# Mutating a minibinder against a KTSC domain-containing protein

The target was a KTSC domain-containing protein from Betaproteobacteria.

Target sequence: MEQRPLRGGTLRAGAYDAREQRLELTFTDHSVRVFKGVPHEVWQRLLSAANPGAYFDDRIADEYPSQRGSPRASADARAKLDDLFGGPAAGED

Starting binder: SLSEEEKRFIKSAIEIAKRRAKKKAGDDEEYYRRVVDEVYVMIDIFLNGNISFSEFKEYIDEILSDL

In silico complex, binder last:
């Protein structure tokens, strides 16, 4: 899964899974939308766009089926941090 | 591997985000979860090496400023 911060319009971050053609976009209102059937080329164009928000509005928002979602990256980060910090469950007496 | 400064910043960012998100969300658990998830997404981007620590701090500060 490829992940990048985005700056443009209401976008904050994106994550793309080429195997599933799944594009996960995080917005400045903290919401997440999951778009299905997104070609890898579209993800690459979003990343290279001079204005990613405009590209999203023009080429993604209404072109692919979408639903509300939760970011997979959040679960991955929690797991990595538990390993790095030795877990929050180190008991104190 | 992370430096002690990086670990400290990450722990602080999560704690601040949770506190402010809870205060702002009230009973809205979905809002709280979305805000905290956004912070964790940015942490994952940093941990994967996709942005520098300096850039990471800027993104976190932007998220927290909205809270």
């Amino acid at each position: 899964m490829e992940q990048r911060p985005l700056r443009g319009g209401t976008l904050r971050a994106g994550a793309y899974d080429a195997r599933e053609q799944r594009l996960e976009l995080t917005f400045t209102d903290h919401s997440v939308r999951v778009f299905k059937g997104v070609p890898h080329e579209v993800w690459q164009r979003l990343l290279s766009a001079a204005n990613p928000g405009a590209y999203f509005d023009d080429r993604i928002a209404d072109e692919y089926p979408s639903q509300r979602g939760s970011p997979r990256a959040s679960a991955d980060a929690r797991a990595k941090l538990d390993d790095l910090f030795g877990g929050p469950a180190a008991g104190e007496d | 591997s992370l430096s002690e400064e990086e670990k400290r910043f990450i722990k602080s960012a999560i704690e601040i985000a949770k506190r402010r998100a809870k205060k702002k969300a009230g009973d809205d658990e979905e809002y709280y979860r979305r805000v905290v998830d956004e912070v964790y997404v940015m942490i994952d981007i940093f941990l994967n090496g996709n942005i520098s620590f300096s850039e990471f701090k800027e993104y976190i500060d932007e998220i927290l400023s909205d809270l």

All structures and binding changes here came from computational predictions of the interface, not from measurements.

## 1. R34M/D44R/E62K

On binder helix 2, R34 rested against target H30. Binder D44 hydrogen-bonded to target Q3, contacted A73 and A77, and formed a salt bridge with K80 near the like-charged D76. On helix 3, binder E62 grazed target R7.

Computationally, this mutant bound less well than the starting design, which remained the current lead. It could not be placed reliably on the target, so no contacts explained the loss. A long, positive arginine near target K80 was one plausible culprit.

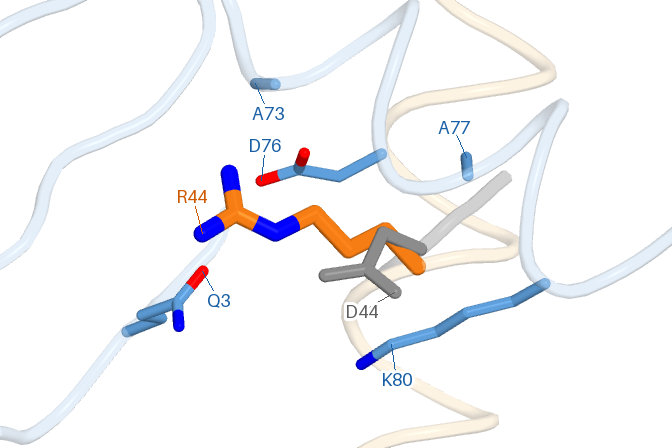
Binder D44R beside target Q3, A73, D76, A77 and K80, with the old side chain gray, the new one orange and target residues blue. Here and below, any dashes link polar atoms that lie close in one sampled model; the discussion ignores those that don't recur across predictions.

## 2. E38D

Binder E38, on helix 2, formed a salt bridge with target R12, hydrogen-bonded to H30 and touched T26.

The predicted result was a gain in binding over the current lead, and E38D was kept. Aspartate preserved the bonds to target R12 and H30 while giving up T26. The shorter acid probably reached the same polar partners with less crowding.

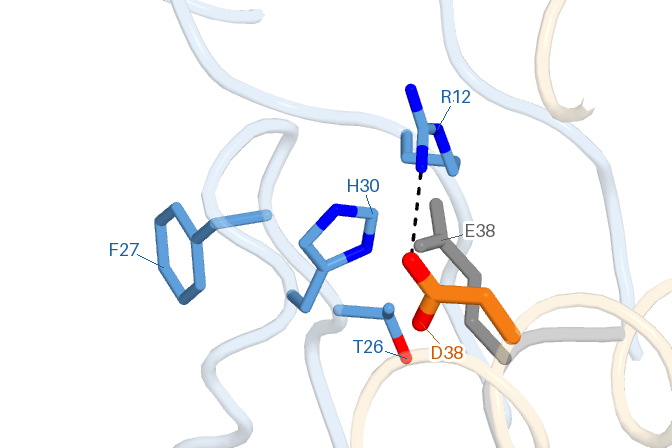
Binder E38D with target R12, T26, F27 and H30.

## 3. D44N

Binder D44 still paired with target K80, but its negative charge also sat close to target D76.

A quick look at the prediction suggested that D44N helped binding, so it was carried forward. Asparagine hydrogen-bonded to target Q3 and K80 and to the backbone of A73 and A77. A neutral amide of similar size likely relieved the repulsion while supplying a hydrogen-bond donor.

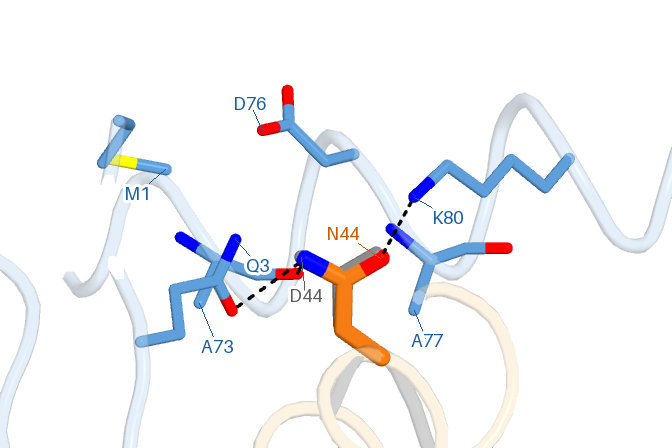
Binder D44N among target Q3, A73, D76, A77 and K80.

## 4. K7G/R34I/L47E

Binder K7, on helix 1, lay against target F85. On helix 2, binder R34 met target H30, and binder L47 leaned on target K80 and L81.

With these mutations, the binder was predicted to bind far less avidly, and the set was dropped. Binder G7 and E47 only skimmed the target, although I34 stayed against target H30. Lost nonpolar packing around target L81 and F85 was a likely cause, but no mutation was tested alone.

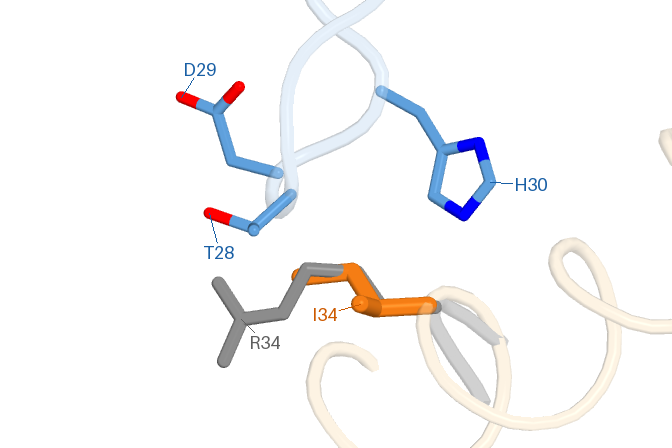
Binder R34I near target T28, D29 and H30, with the old binder overlaid on the new pose.

## 5. K11Y/Y40W/N44F

Binder K11, on helix 1, touched target F85, while binder Y40, on helix 2, lay along target S74, A77, R78 and L81. Binder N44 hydrogen-bonded to target Q3, K80 and the nearby helix backbone.

In the model, this mutant bound far worse than the current lead and was discarded. No dependable bound arrangement emerged. Larger rings may have crowded the interface, and phenylalanine could not have replaced asparagine's side-chain hydrogen bonds.

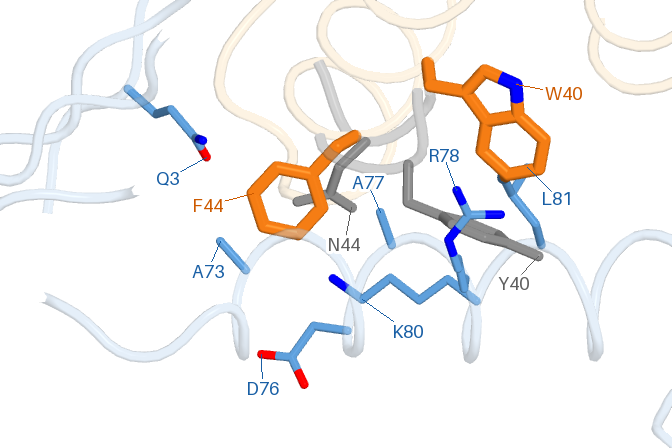
Binder N44F and Y40W with target Q3, A73, D76, A77, R78, K80 and L81.

## 6. I14L

Binder I14, on helix 1, made only glancing contact with target L81.

Predicted binding came out level with the current lead, so isoleucine stayed. Leucine reached target L81 just as faintly, suggesting that either hydrophobic shape suited this peripheral spot.

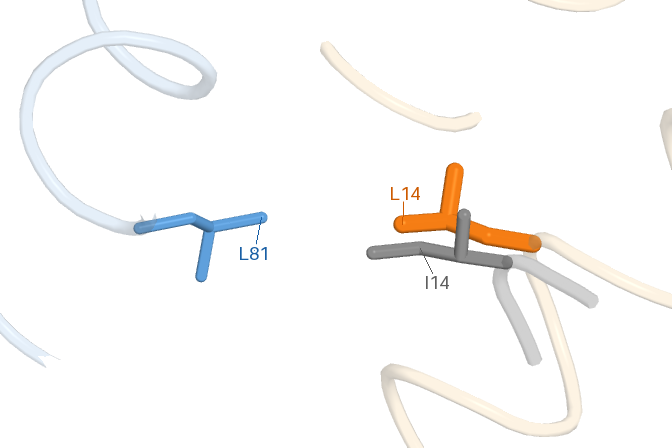
Binder I14L next to target L81.

## 7. N48H

Binder N48, toward the end of helix 2, hydrogen-bonded to target K80.

N48H seemed to help computed binding and joined the current lead. Histidine hydrogen-bonded to target Q3, D76 and K80, while binder N44 traded its bond to target K80 for one to D76. The polar ring probably helped by bridging the target's N-terminal strand and its helix.

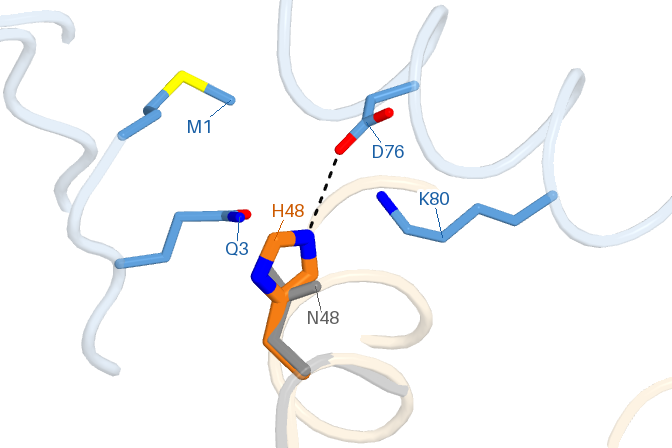
Binder N48H with target M1, Q3, D76 and K80.

## 8. I43R

Binder I43, on helix 2, nestled against target L81.

With I43R, the binder was expected to hold the target far more weakly, and the mutation was rejected. The model gave no trustworthy complex to inspect. The likely problem was a charged group placed where the target's leucine favored a nonpolar partner.

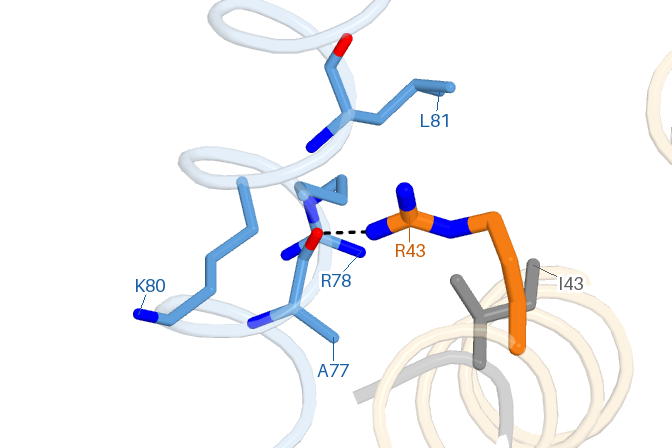
Binder I43R near target A77, R78, K80 and L81.

## 9. I43N/E62S/L67M

In the current lead, binder I43 contacted target L81, binder E62 formed a salt bridge with target R7, and the binder's terminal L67 brushed target H30.

Computationally, this mutant compared very unfavorably with the current lead and was set aside. Binder N43 still touched target L81, but binder S62 lost the salt bridge and M67 had no lasting contact. Binder I10 also parted from target L81. As with I43R, polarity beside that leucine may have hurt, though the other mutations could have contributed.

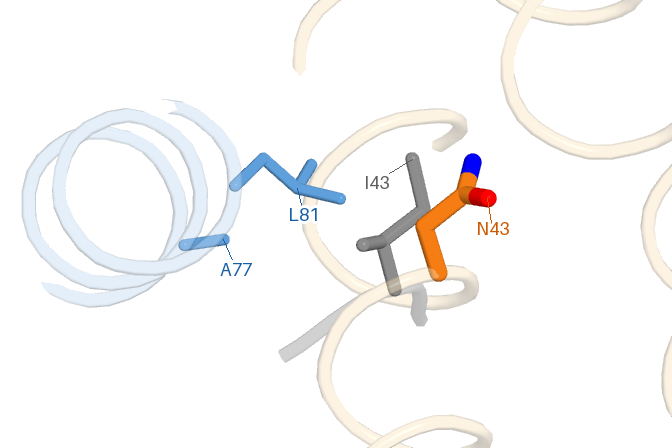
Binder I43N beside target A77 and L81.

## 10. M42L

Binder M42, on helix 2, lightly touched target P5 and R12.

The modelled result was a loss of binding relative to the current lead, so methionine stayed. Leucine made no consistent target contact. Binder D66 lost its salt bridge to target R12, and binder N50 its hydrogen bond to target R4. The branched side chain may have disturbed its neighbors.

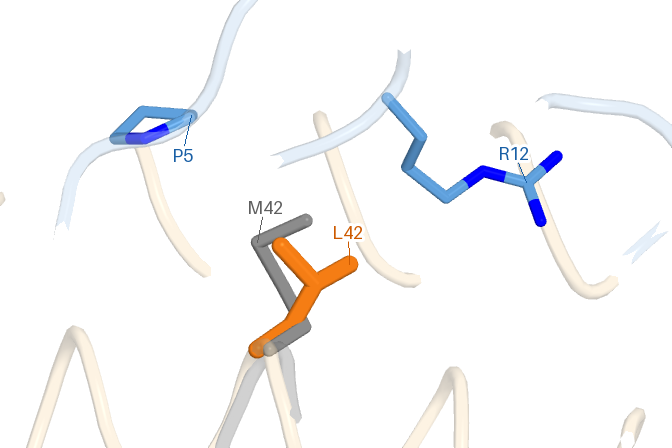
Binder M42L with target P5 and R12.

## 11. Y59F

Binder Y59, on helix 3, rested on target P5 and R7 and hydrogen-bonded to the latter.

Y59F looked binding-neutral in the prediction and was not adopted. Phenylalanine kept the packing without the hydrogen bond, which suggested that the hydroxyl added little here.

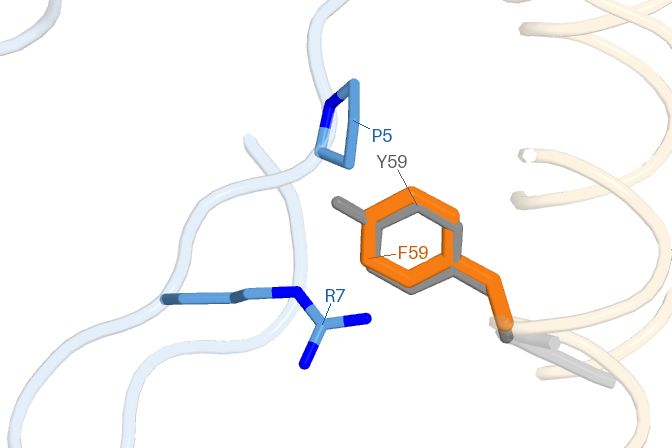
Binder Y59F against target P5 and R7.

## 12. I51M

Binder I51, in the loop after helix 2, contacted target P5.

With I51M, the model suggested more avid binding, and this mutant became the current lead. Methionine also sat on target P5. Elsewhere, binder M42 and Y59 gained packing with target R12, and the tyrosine bonded to the backbone of target L6. Some contacts disappeared, including binder H48's hydrogen bond to target K80. The flexible side chain may have let the interface settle better overall.

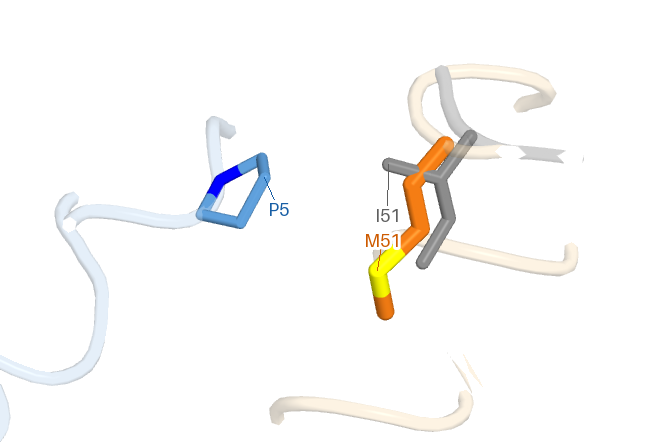
Binder I51M beside target P5.

## 13. D27G

Binder D27, in the loop before helix 2, had no persistent contact with the target.

Computationally, the mutant bound comparably to the current lead, and it was not kept. Glycine made no regular contact either, so this position was probably too remote to matter.

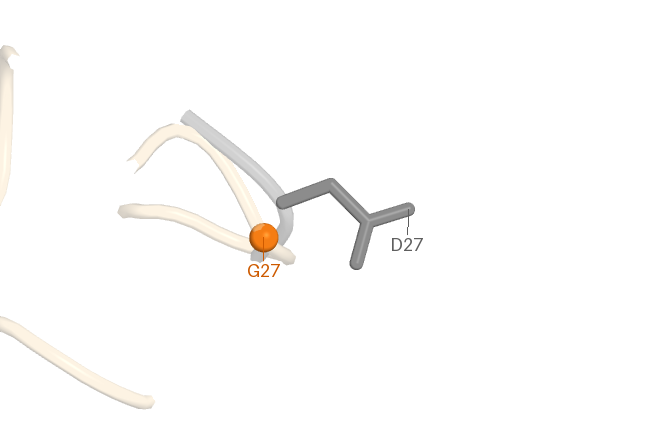
Binder D27G, with no target residue near enough to be drawn.

## 14. E15R/Y31F/R34M

Binder E15, on helix 1, had no stable target partner, while binder Y31 and R34, on helix 2, both touched target H30.

Predicted binding showed a gain over the current lead, and all three mutations were kept. Binder R15 reached target D93, binder F31 stayed on target H30, and binder M34 covered target H30 and S31. Less polar packing there and a positive charge near target D93 were both plausible contributors, but their effects could not be separated. R34M had also appeared in the unsuccessful first mutant, a reminder that a group's result need not apply to each member.

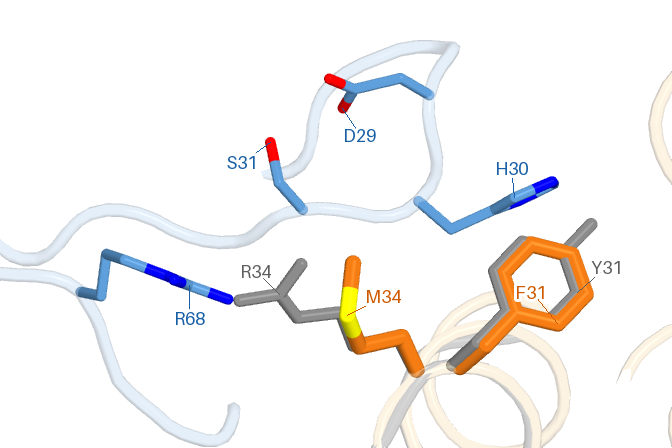
Binder R34M and Y31F with target D29, H30, S31 and R68.

## 15. K11P/D38E/E62A

Binder K11 lay against target F85, and binder D38 bonded to target R12 and H30. Binder E62 by now also formed a salt bridge with target R12.

This set appeared to hurt predicted binding badly and was dropped. Binder P11 still touched target F85, but neighboring binder I10 no longer did, perhaps because proline distorted helix 1. Binder A62 lost the salt bridge. Binder E38 kept its polar partners and regained target T26, yet undid an earlier favorable mutation. Any of the three could have contributed.

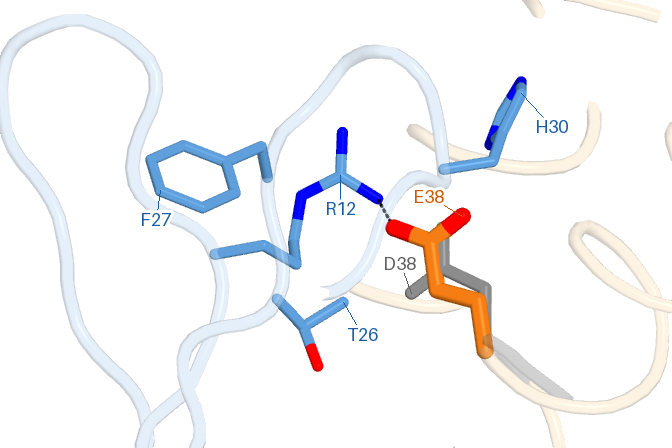
Binder D38E with target R12, T26, F27 and H30.

## 16. Y40H

Binder Y40 stretched along target S74, A77, R78 and L81.

With Y40H, the binder was predicted to bind much as before, so tyrosine stayed. Histidine kept target S74, A77 and R78 but lost L81, and binder I10 and L47 also shed hydrophobic contacts. The contacts did not explain why those losses were tolerated.

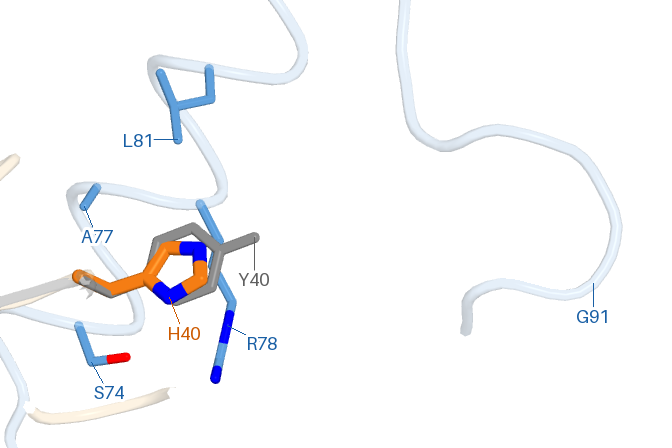
Binder Y40H near target S74, A77, R78 and L81.

## The final design and what the predictions favored

The best design was mutant 14, carrying E15R/Y31F/R34M/E38D/D44N/N48H/I51M. It was predicted to bind far better than the start, with a confidently modelled interface.

Final binder: SLSEEEKRFIKSAIRIAKRRAKKKAGDDEEFYRMVVDDVYVMINIFLHGNMSFSEFKEYIDEILSDL

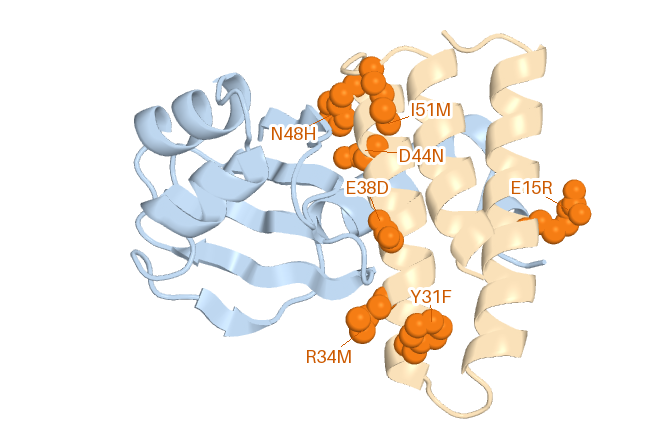
The whole final complex, with the target pale blue, the binder pale orange and side chains that differ from the start as orange spheres.

Binder helix 2 carried most of the interface. The predictions favored nonpolar packing against target L81 and F85, supplied by binder I10, I43 and L47, with the clearest evidence at I43. At the polar sites, they favored a short acid at binder position 38 for target R12 and H30, and a neutral amide at binder 44 plus histidine at 48 for target Q3, D76 and K80.

Near target P5 and R12, methionine was preferred to the branched residues compared at binder positions 42 and 51. Binder positions 40 and 59 tolerated histidine and phenylalanine, respectively, while binder R15, F31 and M34 were favored only as a group.

The predictions argued most directly against arginine at binder position 43 and leucine at 42. Less certainly, since these came in combinations, they also disfavored bulky residues at binder 44, asparagine at 43, an acid at 47, glycine or proline in helix 1, and loss of the acid at 62.